# Editing a minibinder against a ParB-like nuclease domain protein

The target is the ParB-like nuclease domain protein of prophage PssSM-03, from the Pseudomonas syringae group.

Target sequence: MGYWCADQYLIGLRWFQMDVCVQARQILTQAGINRPCVAESYVWESSRDIVFLIAFEDIRPPERMSDVYLLNIDRAESIVQGMLSGAEIPPIEVYPIVGQNTEFRYALFDGYHRYHLSIAAGFARIPALIVEDFFGRN

Starting binder sequence: QEVLEVELDIDPESPLVPESARGAYGARLRIDHNPDGRGEVTATLIYPNGTQRVQVWPATDPRAQYLIRKARRRQR

Modelled complex:
């Protein structure tokens, strides 16, 4: 309960994440993951920077047209096999957006596949490095 | 001077992902820097359609130092 994919499905077509959420769930199902994970997140690689476990409600969902932003199948399957084997997977990278007239605290910089696969796996949180907005609008 | 490149699993936020990039991933981060740590660092984000975003920082800037470390970790 509280997972982004389920909530986004109920919100409607404005959230085109429906297509990528369906794809991510199908990939997990084909890998034998049919039940939500009880773990809080995937196992992550240690970093010299502090890794935070961030709730998905704090991360601005990527906007996309479904036919442009679907997951790369080979990359997604590799990540899922890492999740299944308990392999250490790199943290994602997010940058702060607080004060930009949004309820979200972070936006994604690197980790699009890990983000969507984690939601589909039913994780409550995702390990992340908080980085600068390197290529801001200004 | 040294040039580093790394592929990013980018957030496909509009307007940085053009229509011509449908189904394409793997934006590249190119970093031009001096290994001696002097001068400036130029970071270029290159999208599949060739569109670019460019940032320049002094080599002492933490943003530059972070991106250099990131690119080296992913270097092949």
């Amino acid at each position: 309960m509280g997972y982004w994919c389920a909530d986004q499905y109920l919100i409607g077509l404005r959230w085109f994440q429906m297509d990528v959420c369906v794809q991510a769930r199908q990939i997990l199902t084909q890998a034998g993951i049919n039940r939500p994970c009880v773990a809080e997140s995937y196992v992550w690689e240690s970093s010299r920077d502090i890794v935070f476990l961030i709730a998905f409600e704090d991360i601005r969902p990527p906007e996309r047209m479904s036919d442009v932003y679907l997951l790369n199948i080979d990359r997604a399957e590799s990540i899922v096999q890492g999740m299944l084997s308990g392999a250490e997977i790199p943290p994602i990278e997010v940058y702060p957006i607080v004060g930009q007239n949004t309820e979200f605290r972070y936006a994604l910089f690197d980790g699009y596949h890990r983000y969507h696969l984690s939601i589909a796996a039913g994780f409550a949180r995702i390990p992340a490095l908080i980085v600068e907005d390197f290529f801001g609008r200004n | 001077q040294e040039v580093l490149e790394v592929e990013l699993d980018i957030d496909p936020e509009s307007p940085l992902v053009p229509e011509s990039a449908r189904g394409a991933y793997g934006a590249r981060l190119r970093i031009d820097h001096n290994p001696d740590g002097r001068g400036e660092v130029t970071a270029t984000l290159i999208y599949p359609n060739g569109t670019q975003r460019v940032q320049v920082w002094p080599a002492t800037d933490p943003r530059a130092q972070y991106l250099i470390r990131k690119a080296r970790r992913r270097q092949r």

Nothing here is measured in a lab; the structures and all changes in binding are computed predictions.

## 1. Asp9Glu, Arg22Asp, Arg53Pro, Leu67Asp

Together, Asp9Glu, Arg22Asp, Arg53Pro and Leu67Asp are predicted to impair binding severely relative to the starting design. The variant has no reliable pose, so only the old contacts offer clues.

The binder's loop residue Asp9 forms a salt bridge with target Arg75 and a hydrogen-bond network with the target stretch from Asp110 to His113. Binder Arg22 pairs with target Asp67, while binder Arg53 and Leu67 lie against target Phe135 and Phe134, respectively. Lengthening Asp9, reversing a charge, putting proline in a strand or placing an acid against a ring could each do harm.

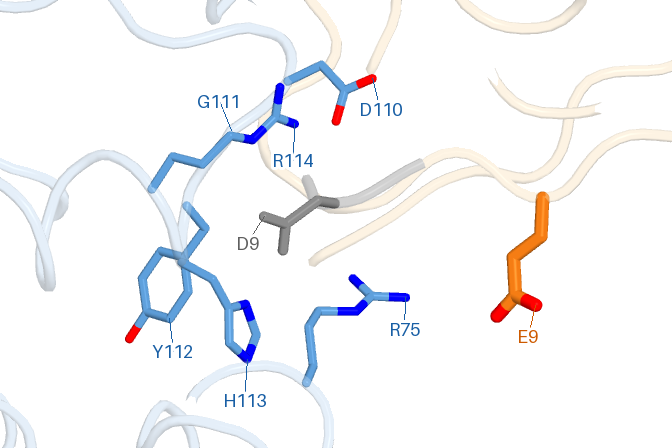
Asp9Glu laid onto the earlier pose, with the old side chain gray, the new one orange, and target residues including Arg75 and His113 blue. These views use one predicted model apiece and draw its polar contacts as dashes; the text goes by what most predictions agree on, which may be fewer bonds.

## 2. Thr44Leu, Arg53Tyr, Gln55Phe, Arg69Leu

With Thr44Leu, Arg53Tyr, Gln55Phe and Arg69Leu, predicted affinity decreases sharply, and the binder cannot be placed with confidence.

In the starting binder, Thr44 makes no lasting contact, strand residues Arg53 and Gln55 rest on target Phe135, and helix residue Arg69 pairs with target Asp49. The new rings may crowd Phe135, and leucine cannot keep the salt bridge, but these effects are not separated.

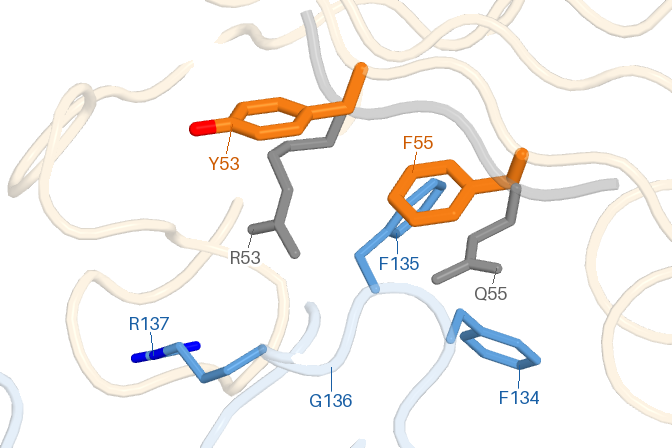
Arg53Tyr and Gln55Phe laid onto the earlier pose, beside target Phe134 through Arg137.

## 3. Glu13Leu, Ser14Asn, His33Met, Gln55Arg

Glu13Leu, Ser14Asn, His33Met and Gln55Arg leave computed binding about level, and are not kept.

Binder position 13 trades a salt bridge with target Arg137 for contact with target Glu63. Binder Arg55 gains hydrogen bonds to the target backbone at Phe134 and Gly136, while binder Arg53 loses its bond to Gly136. Gains and losses may cancel. Binder positions 14 and 33 stay out of steady contact.

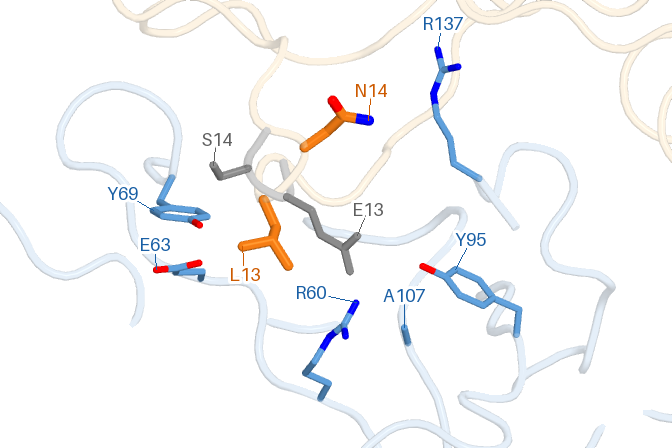
Glu13Leu and Ser14Asn with target Glu63, Tyr69 and Arg137.

## 4. Tyr25Pro

Tyr25Pro is predicted to bind about as tightly as the starting design, which stays in place.

The binder's loop tyrosine hydrogen-bonds to the backbone of target Leu70 and leans on target Asn72 and Tyr112. Proline meets target Tyr69 instead, and binder Leu16 reaches target Phe109. The tyrosine's contacts therefore look replaceable.

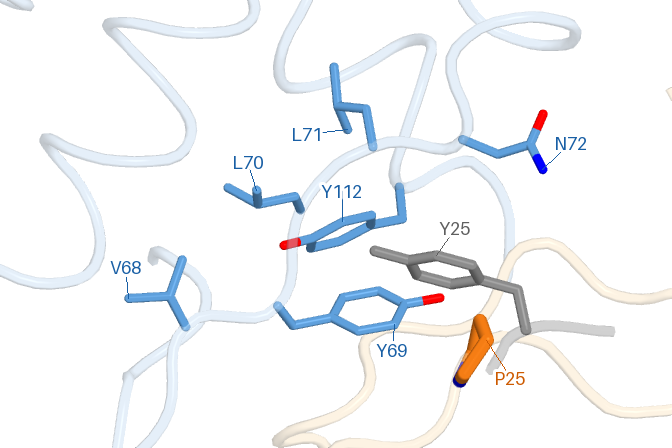
Tyr25Pro with target Tyr69, Leu70, Asn72 and Tyr112.

## 5. Asp9Gln, Tyr25Leu, Gln55Leu, Arg63Phe

The variant carrying Asp9Gln, Tyr25Leu, Gln55Leu and Arg63Phe underperforms badly in silico, with no dependable pose.

Glutamine makes binder position 9 longer and neutral, which could upset its hydrogen bonds. The other edits remove polar groups, including the charge of binder Arg63, which sits against target Glu132 and Phe134. No single edit can be blamed.

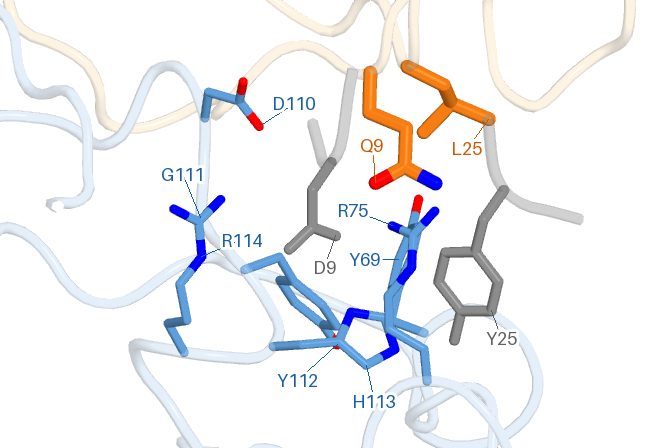
Asp9Gln and Tyr25Leu laid onto the earlier pose, near target Tyr69, Arg75, Tyr112 and His113.

## 6. Glu13Asn

Predicted affinity is essentially unchanged by Glu13Asn, so the edit is set aside.

The salt bridge to target Arg137 gives way to a hydrogen bond with the backbone of target Glu63, plus contact with that residue and target Arg64. This looks like an even exchange for the binder's loop.

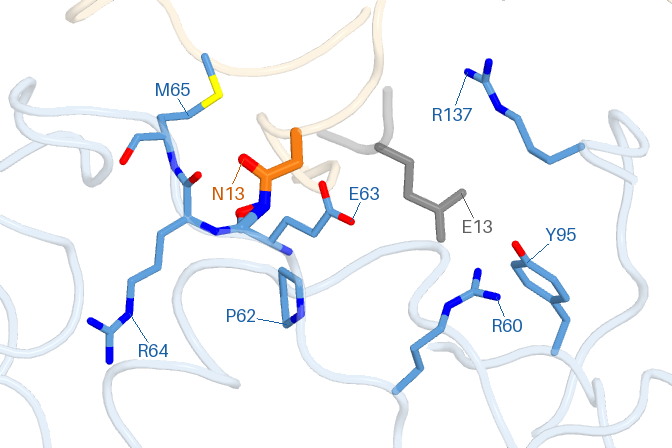
Glu13Asn with target Glu63, Arg64 and Arg137.

## 7. Asp9Asn, Pro12Met, Tyr25Val, Leu45Phe

Computed binding goes down steeply with Asp9Asn, Pro12Met, Tyr25Val and Leu45Phe, and the pose becomes uncertain.

Asparagine keeps roughly the shape of binder Asp9 but not its charge. Binder Pro12 had fitted against target Tyr69 and Tyr112, and binder Leu45 against target Phe135. Lost charge, a floppier loop and crowding are all plausible causes.

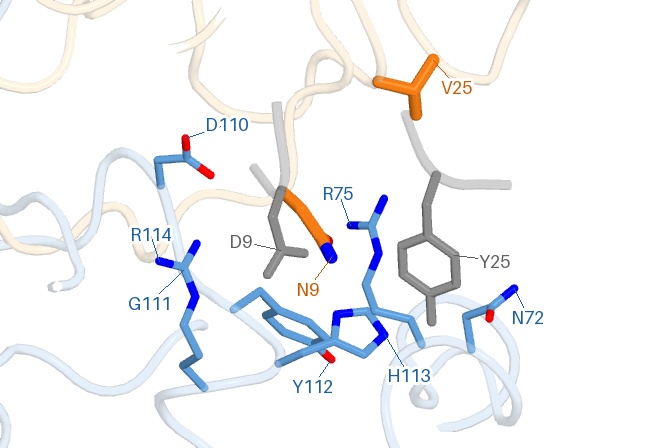
Asp9Asn and Tyr25Val laid onto the earlier pose, near target Asn72, Arg75, Tyr112 and His113.

## 8. Asp9Glu, Thr44Arg, Tyr66Arg, Leu67Ala

Combining Asp9Glu, Thr44Arg, Tyr66Arg and Leu67Ala gives a variant predicted to bind far more weakly, again without a trustworthy pose.

Besides altering Asp9, it changes the binder's helix, where Tyr66 hydrogen-bonds to target Glu93 and covers target Val131 and Phe134. Binder Leu67 also meets that phenylalanine. Arginine and alanine would probably cover this hydrophobic patch less well.

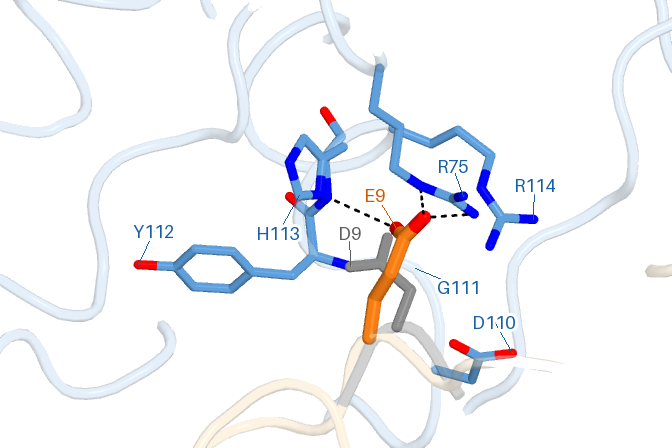
Asp9Glu with target Arg75 and Asp110 through Arg114.

## 9. Lys70Met

Lys70Met performs about the same in silico and is not carried forward.

The binder's helix lysine forms salt bridges with target Glu93 and Asp110, whereas methionine only grazes Glu93. Binder Arg74 picks up a bridge to Glu93, and binder Asp9 no longer sits close to the like charge of Asp110. Both changes may offset the loss.

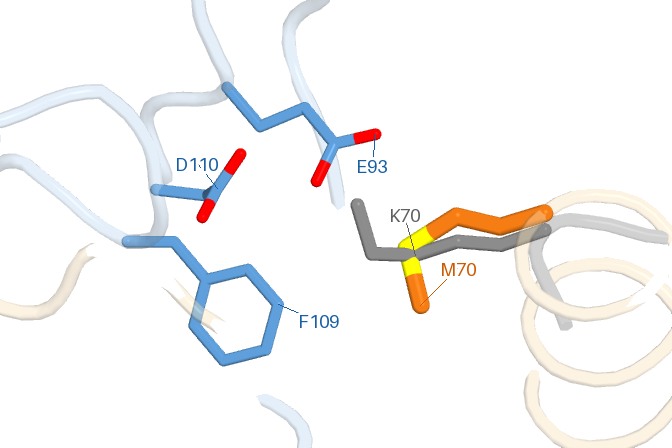
Lys70Met with target Glu93, Phe109 and Asp110.

## 10. Asp9His

On its own, Asp9His is predicted to impair binding greatly, so the starting design remains the best design so far.

Histidine still touches target Tyr112, but the salt bridge with target Arg75 and the hydrogen-bond network vanish, and the pose shifts. Target Tyr112 and His113 begin a helix, where free backbone NH groups typically welcome a small, negatively charged acceptor. That would suit aspartate, and it fits the earlier results with glutamate, glutamine and asparagine, although those came with other edits.

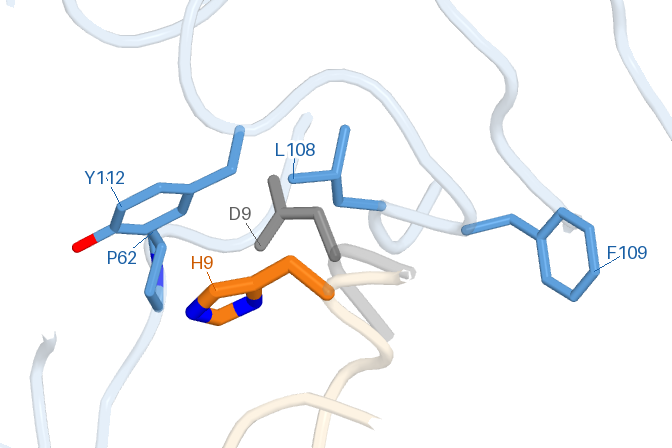
Asp9His, with the old binder laid onto the new pose, near target Pro62, Leu108, Phe109 and Tyr112.

## 11. Glu13Ser

On its own, Glu13Ser is predicted to improve binding greatly, and this variant becomes the best design so far.

Serine gives up the bridge to target Arg137, hydrogen-bonds to the backbone of target Glu63, and nestles against that residue and target Tyr69. Elsewhere, binder Arg22 gains a salt bridge with Glu63, and binder Leu16 meets target Phe109.

Asparagine also removed the charge and bonded to this backbone, without a predicted gain. Serine's smaller size may be the difference, letting the loop settle against Tyr69.

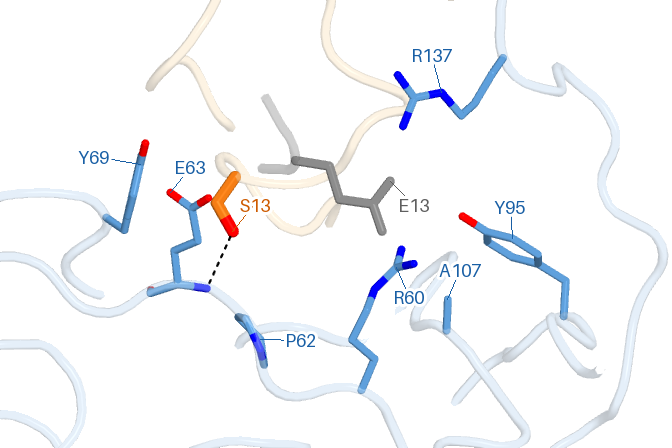
Glu13Ser with target Glu63, Tyr69 and Arg137.

## 12. Glu7Asp, Ser13Tyr, Arg22Gln, Leu67Gln

Against the Ser13 design, Glu7Asp, Ser13Tyr, Arg22Gln and Leu67Gln decrease predicted affinity by a wide margin and are dropped.

Binder Tyr13 still touches target Glu63 and Tyr69 but lacks serine's hydrogen bond, and binder Gln22 loses the salt bridge. Binder Gln67 puts a polar amide against target Phe134. Contact with target Phe109 also passes from binder Leu8 to Ile10 and Asp11. The result fits a preference for a small residue at position 13 without proving it.

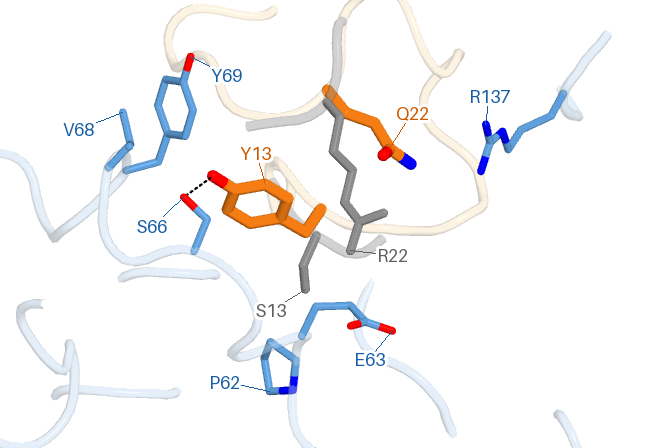
Ser13Tyr and Arg22Gln with target Glu63, Val68 and Tyr69.

## 13. Thr44Ser

Computed binding holds steady with Thr44Ser, which is not adopted.

Threonine at this binder strand position has no persistent target contact, and serine merely brushes target Phe135. Losing a methyl group here appears to matter little.

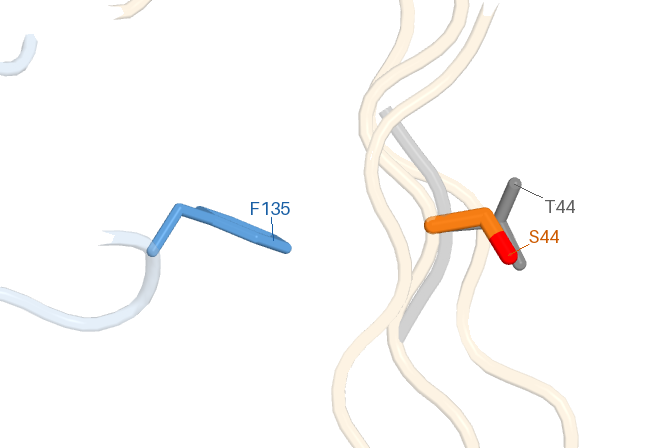
Thr44Ser with target Phe135.

## 14. Glu7Trp, Leu8Ile, Ala24Glu, Tyr47Phe

With Glu7Trp, Leu8Ile, Ala24Glu and Tyr47Phe, the variant outperforms the best design so far in silico, and all four edits join Ser13.

Their own contacts do not explain the gain. Binder position 7 still skims target Arg75 and Asp110, position 8 still lies against target Phe109 and Asp110, and positions 24 and 47 have no steady partner. A new salt bridge between binder Arg74 and target Glu45 may contribute, but no individual edit can be credited.

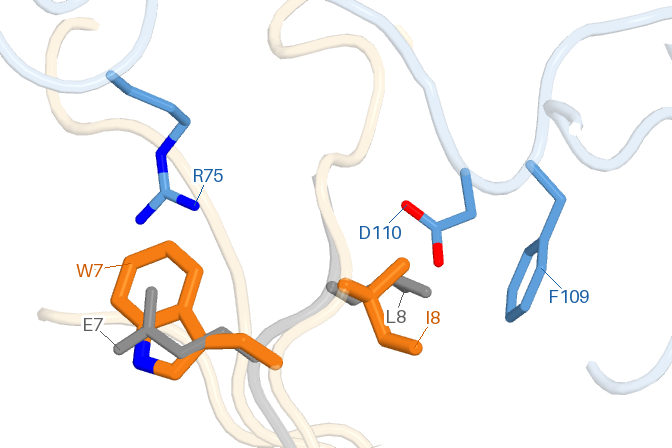
Leu8Ile and Glu7Trp with target Arg75, Phe109 and Asp110.

## 15. Trp7Glu, Asp9Gln, Arg22Glu, Arg69Tyr

Adding Trp7Glu, Asp9Gln, Arg22Glu and Arg69Tyr sends computed binding far down, and none is retained.

Binder Gln9 keeps its main-chain hydrogen bonds and a bond to target His113, but loses the side-chain bonds to the backbone of target Tyr112 and His113. This supports the idea that aspartate caps that helix. Binder Tyr69 loses the salt bridge with target Asp49, and binder Ser13 and Glu22 ease off the target's own Tyr69. Binder Glu7 pairs with target Arg75, apparently too little to compensate.

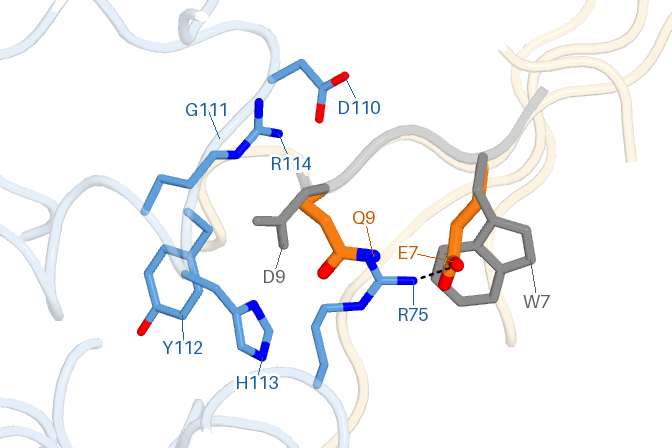
Asp9Gln and Trp7Glu with target Arg75 and Asp110 through Arg114.

## 16. Pro12Leu, Tyr25Phe, Leu45Tyr, Arg73Thr

The variant with Pro12Leu, Tyr25Phe, Leu45Tyr and Arg73Thr is predicted to bind much more weakly and is discarded.

The pose shifts. Binder Leu12 loses proline's hold on target Tyr69 and Tyr112, and binder Ser13 loses its hydrogen bond. Binder Tyr45 moves from target Phe135 to Phe109, while binder Thr73 gives up arginine's links to target Glu45 and Ser46. Binder Phe25 makes fuller contact with the target, but that seems not to repay the disruption.

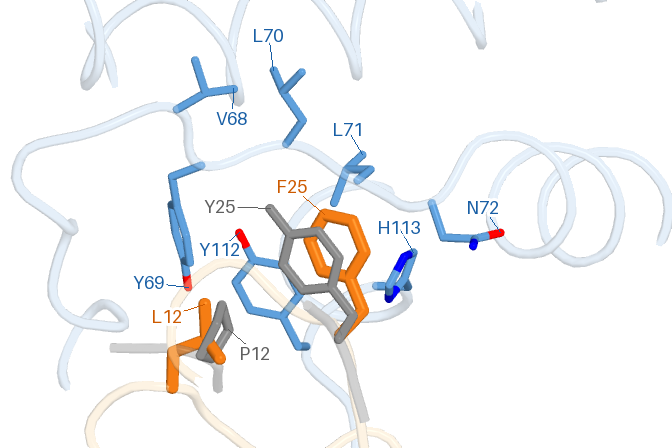
Tyr25Phe and Pro12Leu with target Tyr69, Leu70, Asn72, Tyr112 and His113.

## The final design and what this target wants

The overall best is variant 14, carrying Glu7Trp, Leu8Ile, Glu13Ser, Ala24Glu and Tyr47Phe. It is predicted to bind far more tightly than the starting design, with a confidently modelled interface.

Final binder sequence: QEVLEVWIDIDPSSPLVPESARGEYGARLRIDHNPDGRGEVTATLIFPNGTQRVQVWPATDPRAQYLIRKARRRQR

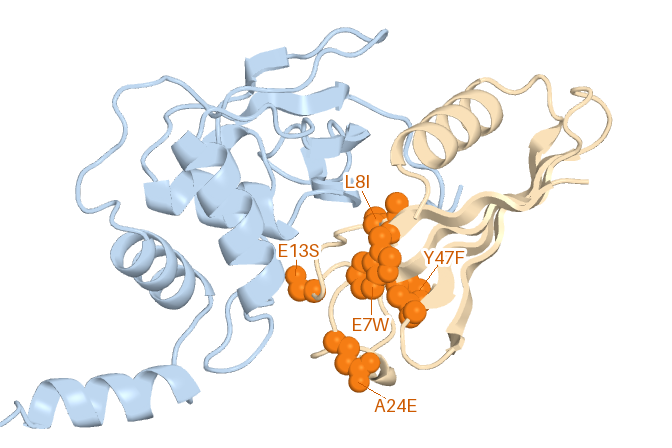
The whole final complex, with the target pale blue, the binder pale orange and side chains that differ from the start as orange spheres.

The predictions most clearly favor two binder loop residues: aspartate at position 9, bonded into the start of the target helix at Tyr112 and His113, and a small serine at position 13, bonded to the backbone of target Glu63. Both are supported by single edits.

Other preferences are inferred from contacts and combined edits. The predictions favor an aliphatic residue at binder position 8 against target Phe109, and proline at 12 against target Tyr69 and Tyr112. They also favor hydrophobic cover for target Phe135, from binder Leu16, Leu29, Ala43 and Leu45, and for target Phe134, from binder Trp57, Tyr66 and Leu67. Positive side chains at binder positions 69, 70, 73 and 74 complement target Asp49, Glu93, Asp110 and Glu45.

The binder tolerates Tyr25Pro, Thr44Ser and Lys70Met without predicted benefit. Above all, the predictions argue against replacing Asp9, even with a close relative. More tentatively, they argue against rings at binder positions 13 and 45, polar or very small residues at 67, and removing Pro12 or Arg69.